Designing a nanobody against a type I restriction enzyme R protein domain

The surface this nanobody covers is a patch of beta strands and adjoining loops, with aliphatic and aromatic side chains lying among lysines and glutamates. It belongs to a type I restriction enzyme R protein N-terminal domain-containing protein from a candidate division WOR-3 bacterium.

Target sequence: MAERPYNELIIHDQLIISLKQTIYRYPNEKYPYLKTYTNHPEKEKGIITQNDEFCYPDLIVIDLRNEKVIMVAEVETITTLNEEEAKEWKIFSSLSQHFALFYPKGYEFRIRELCRNIKIDSFLEYSEVEGKFKLEKKRIIF

Starting nanobody: QVQLQESGGGLVQAGGSLRLSCAASGSTSGLNDMGWYRQAPGKQREFVAISVGRIILLAGSVKGRFTISRDNAKNTVYLQMNSLEPEDTAVYYCNVDVNYKEYWGQGTQVTVSA

The predicted pose of the binder on its target:
């Protein structure tokens, strides 16, 4: 995995925290049977792949009713939008029913290049102003 | 009401092994997940492992050394701890979810001496 500069690591971890507190806040009153697990700090909760390897998606949602991973999310920053990281996205896409990829505003072209042969179920563009995040779901056509 | 009985802690030399057990009893209808957290003195409680059916989540710091398993017939979760190091010294807490409510054990001390 590529290492992030310190400022990108802060953005990465702050967005994961924000996602767990907002749109992926599980369990909640409506969805008491869902649970969200996150990997901040790095490698806190590894999950076994079908090849018996551990991997560390930034965010994992498990449905306790059927014991399945229903969603995996990855947050990328500018430095980690590269081919090496894209190899992991393919693994994460296979782990769950839904794979969401969060990427920084201004990098849609790069995302299109990297994801040509990877199943991404949701593309979420983020921007950050002094620790506050704006998210926009994007439809990326290949 | 759910009661958790933890066992298997103790004092061990570095490089040794321990096996922790946590048996859930009482109103265990709807037992969803079982796992382990730990807390060293002066530190925040940290995740170790959890089993959700066949899904296993495991902390990177214990990968290759610790293994979680369950016996669903006994409502019991196990943590096999091998290659123990002094930094594994902590109180280990059983954590379970029954019918979407969280329960914690009282903790069992694991001490790893150099």
């Amino acid at each position: 995995m590529a290492e992030r500069p310190y400022n990108e690591l802060i953005i990465h971890d702050q967005l994961i925290i924000s996602l767990k507190q907002t749109i992926y806040r599980y369990p909640n009153e409506k969805y008491p049977y869902l649970k969200t697990y996150t990997n901040h700090p790095e490698k806190e909760k590894g999950i076994i792949t079908q090849n018996d390897e551990f991997c560390y998606p930034d965010l994992i949602v498990i449905d306790l009713r059927n014991e399945k991973v229903i969603m995996v999310a990855e947050v990328e920053t500018i430095t980690t939008l590269n081919e090496e990281e894209a190899k992991e996205w393919k693994i994460f896409s296979s782990l769950s029913q839904h794979f969401a990829l969060f990427y920084p505003k201004g990098y849609e072209f790069r995302i299109r290049e990297l994801c040509r042969n990877i199943k991404i179920d949701s593309f979420l563009e983020y921007s950050e102003v002094e620790g506050k995040f704006k998210l926009e779901k994007k439809r990326i056509i290949f | 009401q759910v009661q958790l009985q933890e066992s298997g802690g103790g004092l061990v030399q570095a490089g040794g092994s321990l096996r922790l057990s946590c048996a859930a009893s009482g109103s265990t209808s709807g037992l969803n997940d079982m796992g382990w957290y730990r807390q060293a003195p002066g530190k925040q409680r940290e995740f170790v492992a959890i089993s959700v059916g066949r899904i296993i989540l495991l902390a990177g710091s214990v990968k290759g050394r610790f293994t979680i398993s369950r016996d669903n017939a006994k409502n019991t979760v196990y943590l096999q701890m091998n290659s123990l190091e002094p930094e594994d010294t902590a109180v280990y807490y059983c954590n379970v979810d029954v019918n979407y409510k969280e329960y914690w054990g009282q903790g069992t001390q694991v001490t790893v001496s150099a």

Every structure and binding outcome here is a computed prediction, with no measurement behind it. Numbering runs sequentially along each chain and follows no antibody scheme. Target residues are always called so, and all others are the binder's. Each variant is made from, and compared with, the best design so far, the incumbent.

We begin with I55S in CDR2, where isoleucine rests against target I47, I62, E67 and K68. Per the model, I55S probably impairs recognition severely. The binder adopts a different pose, with serine beside target P32. A small polar side chain presumably cannot replace the lost hydrophobic packing, and the starting design stays.

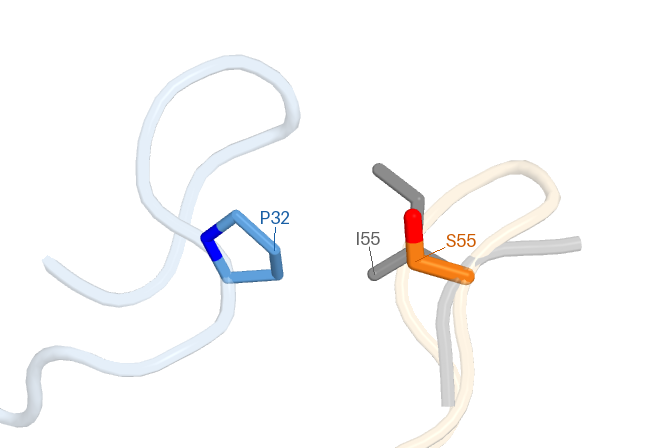
I55S near target P32, with the old binder laid onto the new pose, the old side chain gray, the new one orange and the target's residues blue. The close-ups each come from a single predicted structure, whose polar contacts are dashed; the text follows the consensus of the predictions, so the two can differ.

The next variant pairs N32D in CDR1 with L58K in CDR2. N32 touches target L64, while L58 lies against target F54 and makes a backbone hydrogen bond with target G46. The prediction places the pair far below the incumbent. No reliable pose emerges, so contacts cannot tell us which new charge matters.

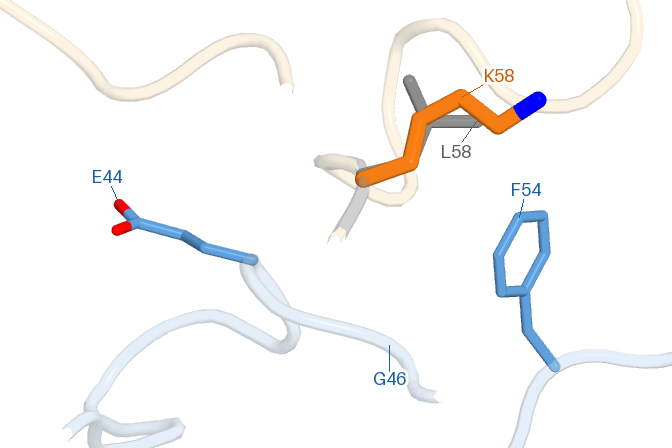
L58K with target E44, G46 and F54.

L57I moves the branch point of a CDR2 side chain that sits on target Y37 and I47. With it, the modelled binder appears to bind much less tightly. Isoleucine keeps target Y37 but trades target I47 for target K45 and I62, and I55 loses target E67. Both isomers are hydrophobic, so shape is the likely issue.

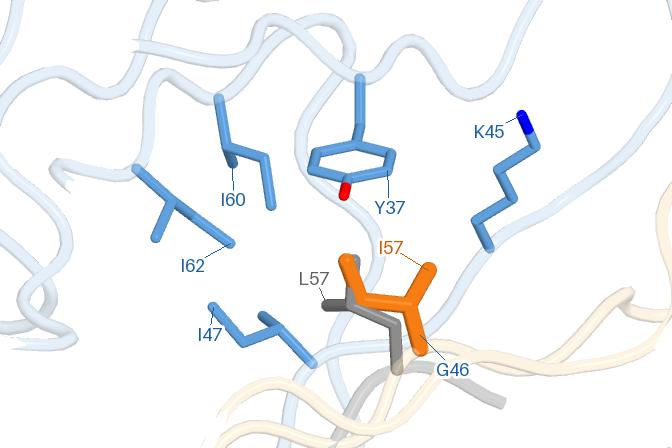
L57I with target Y37, K45, I47 and I62.

I55R puts a long, charged side chain where isoleucine meets target I47, I62, E67 and K68. Predicted affinity falls steeply, and the binder cannot be placed with confidence. Despite the nearby glutamate, this largely nonpolar site probably accommodates charge poorly.

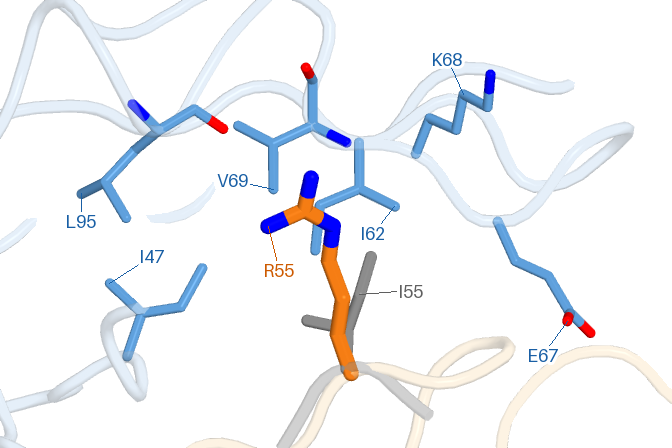
I55R laid onto the earlier design's pose, with target I47, I62, E67, K68 and V69.

Now take D33Y in CDR1 with L58R. D33 forms a salt bridge with target K35, and L58 engages target G46 and F54. The computed verdict is an improved binder, which becomes the incumbent. Tyrosine lies against target K35 and L64, while arginine keeps target F54 but loses the backbone bond. Also lost are the links from G60, K63 and D97 to target K43, F54 and K35, respectively. The new packing may outweigh these losses, though this variant alone cannot assign credit.

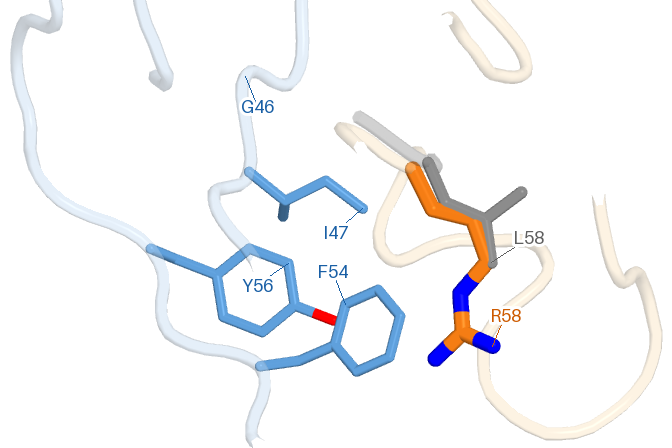
L58R with target G46, I47, F54 and Y56.

N32K lengthens the CDR1 side chain touching target L64 and makes it positive. It is predicted to leave the binder about as potent as the incumbent, and is not kept. Lysine touches the same leucine, apparently serving as well as asparagine.

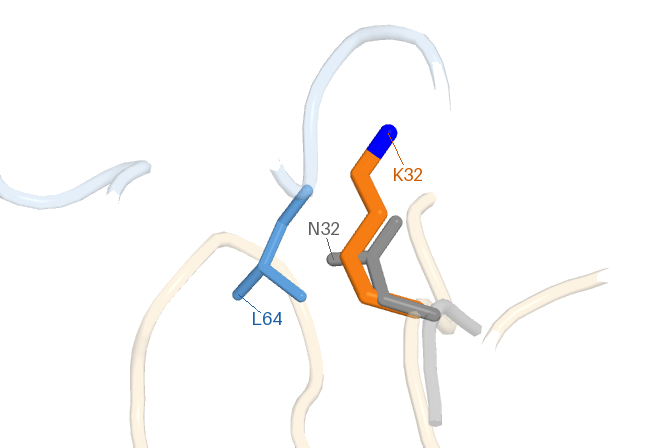
N32K beside target L64.

N32K is then combined with R58L, at positions that contact target L64 and F54, respectively. Per the model, the pair probably enhances recognition, and both mutations carry forward. Those contacts persist, L58 regains its backbone bond with target G46, and framework K63 returns to target F54. Since N32K alone changes little, leucine is the likely source of the gain. By extension, D33Y probably drives the earlier improvement.

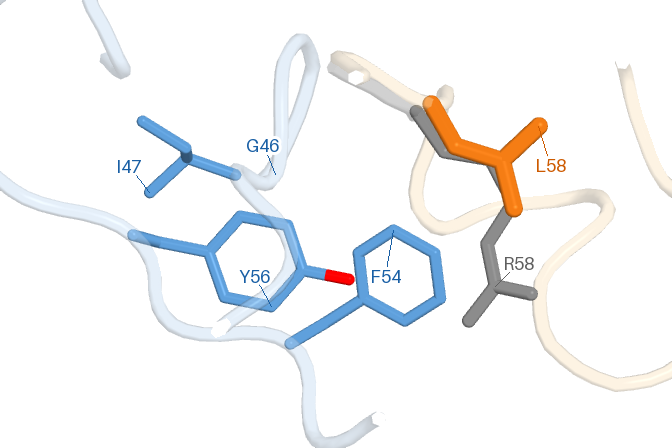
R58L with target G46, I47, F54 and Y56.

L58F and D97E alter the leucine on target G46 and F54 and a CDR3 aspartate that now touches target L64. The computation puts this variant far below the incumbent. Phenylalanine keeps both contacts and glutamate forms a salt bridge with target K35, but I56 loses its backbone hydrogen bond with target I48. Disturbed backbone pairing may cost more than the bridge supplies.

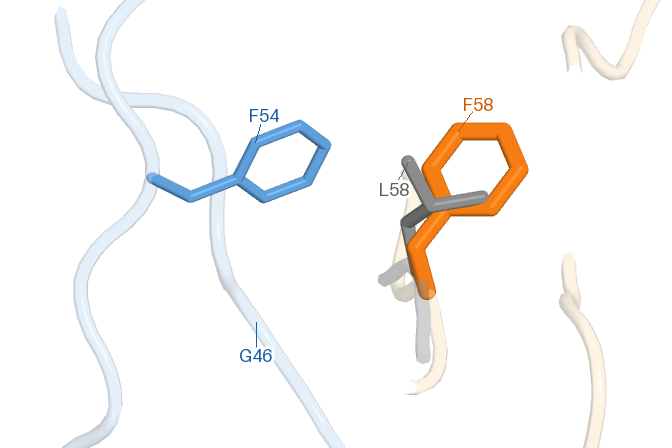
L58F with target G46 and F54.

I55M replaces the isoleucine now lying against target I47, I62, K68 and V69. With methionine, the modelled binder appears to bind less tightly. Position 55 loses target I47, and I56 loses both its packing and its backbone bond with target I48, although new contacts form elsewhere. A flexible, unbranched chain seems to fit this site less well.

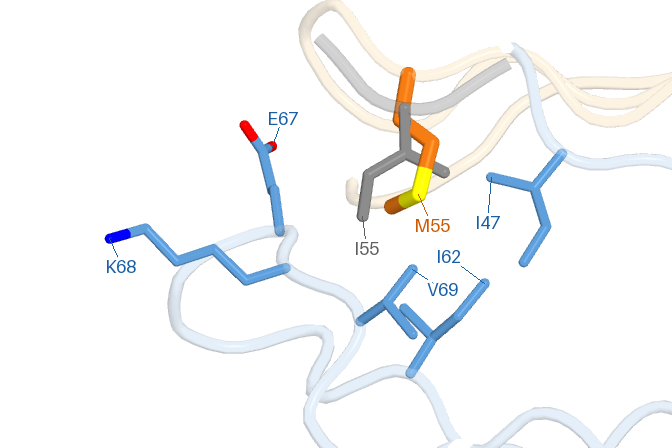
I55M with target I47, I62, K68 and V69.

L58M with D97I again changes the leucine on target G46 and F54 and the aspartate on target L64. Where these mutations are made, predicted affinity drops sharply. Methionine retains leucine's contacts, and isoleucine touches target K35 and L64. The bond between I56 and target I48 again disappears, a plausible cause that we cannot pin on either mutation.

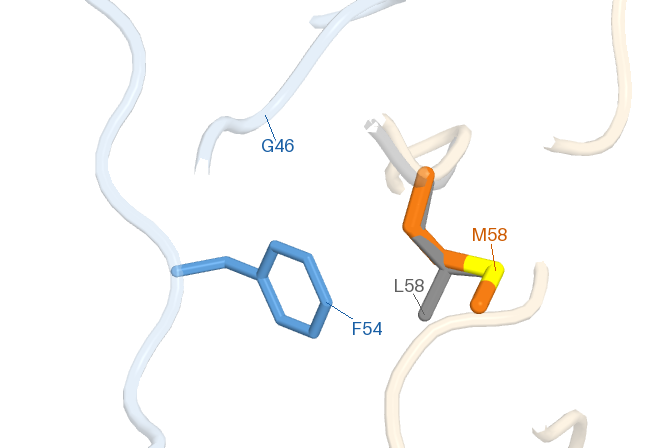
L58M with target G46 and F54.

K32Y and G53K change the lysine on target L64 and a CDR2 glycine that only grazes target E67. The predicted verdict is a greatly impaired binder. Tyrosine keeps target L64 and the new lysine forms a salt bridge with target E67, so the contacts do not explain the result. The loop may need glycine's backbone freedom, but neither mutation is tested alone.

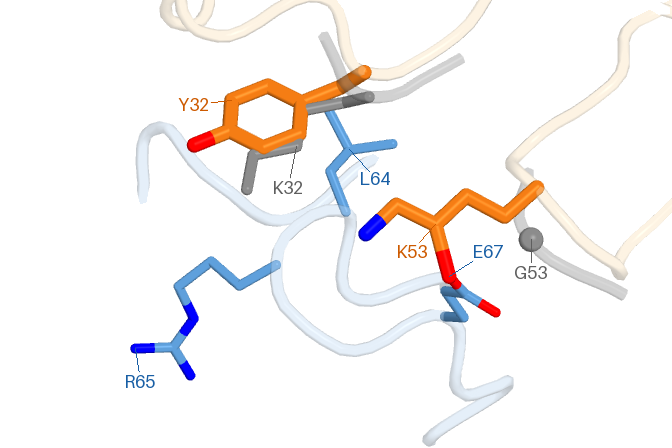
K32Y and G53K with target L64, R65 and E67.

K32V swaps that same lysine on target L64 for a short, branched residue. By the model, it may render the binder less potent than the incumbent. Valine still reaches target L64, while I56 shifts its packing from target I48 to target F54. Branching close to the backbone perhaps changes how the loops sit.

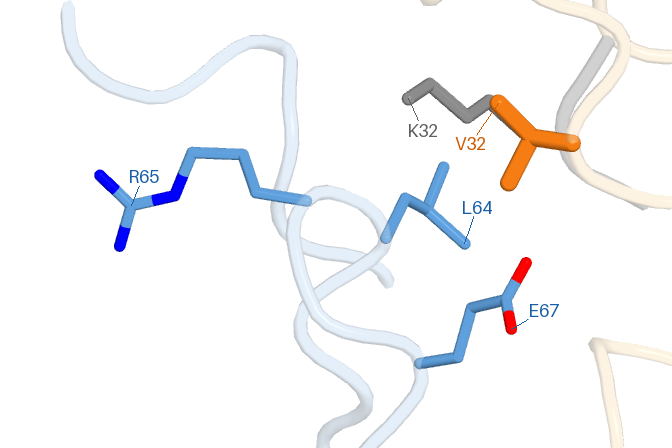
K32V with target L64, R65 and E67.

Y33L replaces the CDR1 tyrosine that lies against target K35 and L64 and hydrogen bonds to that lysine. Per the model, it probably enhances recognition, and the variant becomes the incumbent. Leucine keeps both packing partners. D97 gains a salt bridge with target K35, and K32 reaches target E67 and hydrogen bonds to the backbone of target R65. The smaller hydrophobic residue may let its neighbours settle closer.

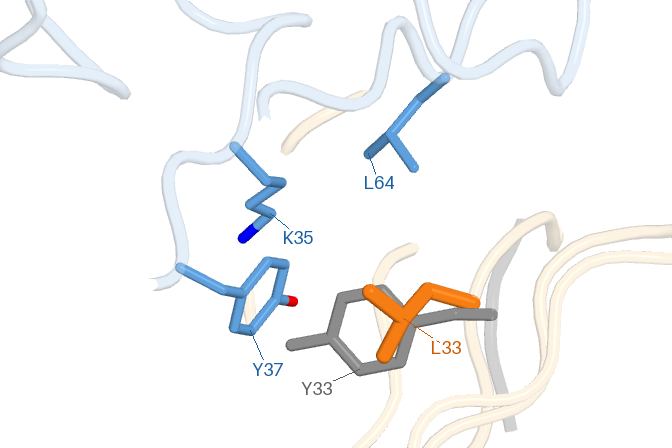
Y33L with target K35, Y37 and L64.

K32R comes with A59R in CDR2. K32 contacts target L64, R65 and E67, whereas A59 scarcely reaches target E44. The prediction places the pair about level with the incumbent, which stays. R32 forms a salt bridge with target E67, and R59 with target E44. However, framework E46 loses its bridge to target K43 and G60 its backbone bond to target E44, so gains and losses may cancel.

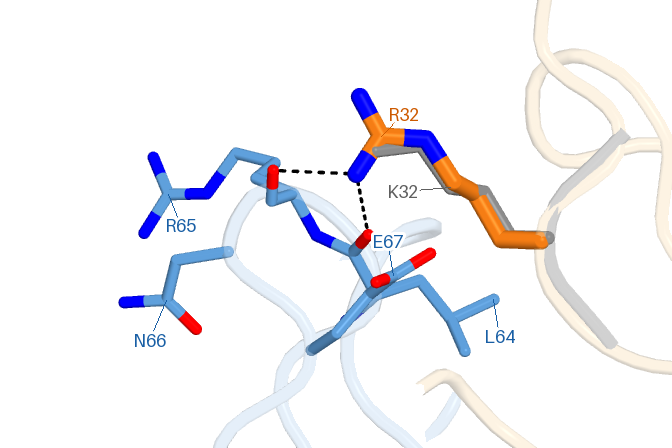
K32R with target L64, R65 and E67.

V52Y and A59D change the CDR2 valine on target L64 and E67 and the alanine near target E44. With both, the modelled binder appears to bind far less tightly. Tyrosine adds a hydrogen bond to the backbone of target L64, but the pose shifts and K32 loses its packing on target L64 and E67. Aspartate makes little contact. Tyrosine's bulk or repulsion between the two acids could be responsible.

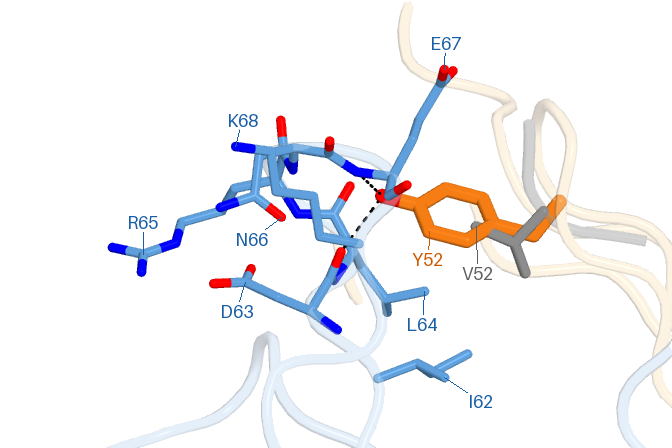
V52Y with target I62, L64, R65 and E67.

L58F alone enlarges the residue engaging target G46 and F54. Here predicted affinity declines. The ring still meets target F54, but the backbone bonds from position 58 to target G46 and from I56 to target I48 are both lost. Its bulk probably disturbs the pairing, and may account for part of the earlier loss alongside D97E.

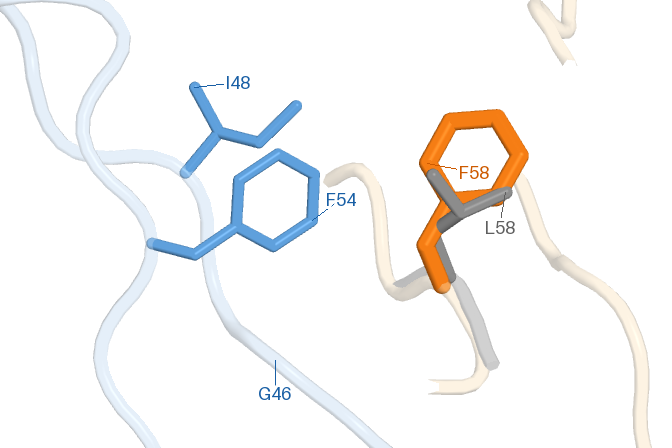
L58F with target G46, I48 and F54.

The best design overall is the Y33L variant, which differs from the start by N32K and D33L. It has a confidently modelled interface and is predicted to bind far better than the starting nanobody.

Final sequence: QVQLQESGGGLVQAGGSLRLSCAASGSTSGLKLMGWYRQAPGKQREFVAISVGRIILLAGSVKGRFTISRDNAKNTVYLQMNSLEPEDTAVYYCNVDVNYKEYWGQGTQVTVSA

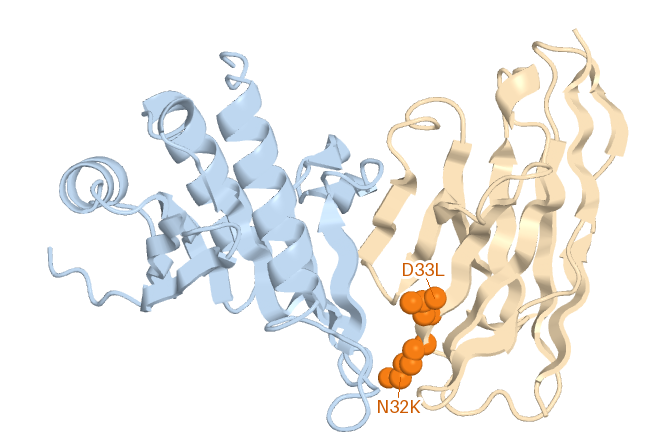
The final complex, with the target pale blue, the binder pale orange and the side chains that differ from the start as orange spheres.

The predictions favor a binder whose CDR2 pairs its backbone with target G46 and I48 and packs closely fitting aliphatic side chains nearby: I55 on target I62 and V69, L57 on target Y37 and I47, and L58 on target F54. In CDR1, they favor leucine at 33 against target K35 and L64, with D97 supplying the salt bridge, and they tolerate asparagine, lysine and probably arginine at 32. They disfavor polar or unbranched replacements at 55, isoleucine at 57, a ring or probably a charge at 58, and valine at 32. Bulk at 52 or 53 is suspect, though tested only in pairs. On this surface, an added salt bridge is not expected to help if it comes at the cost of backbone pairing.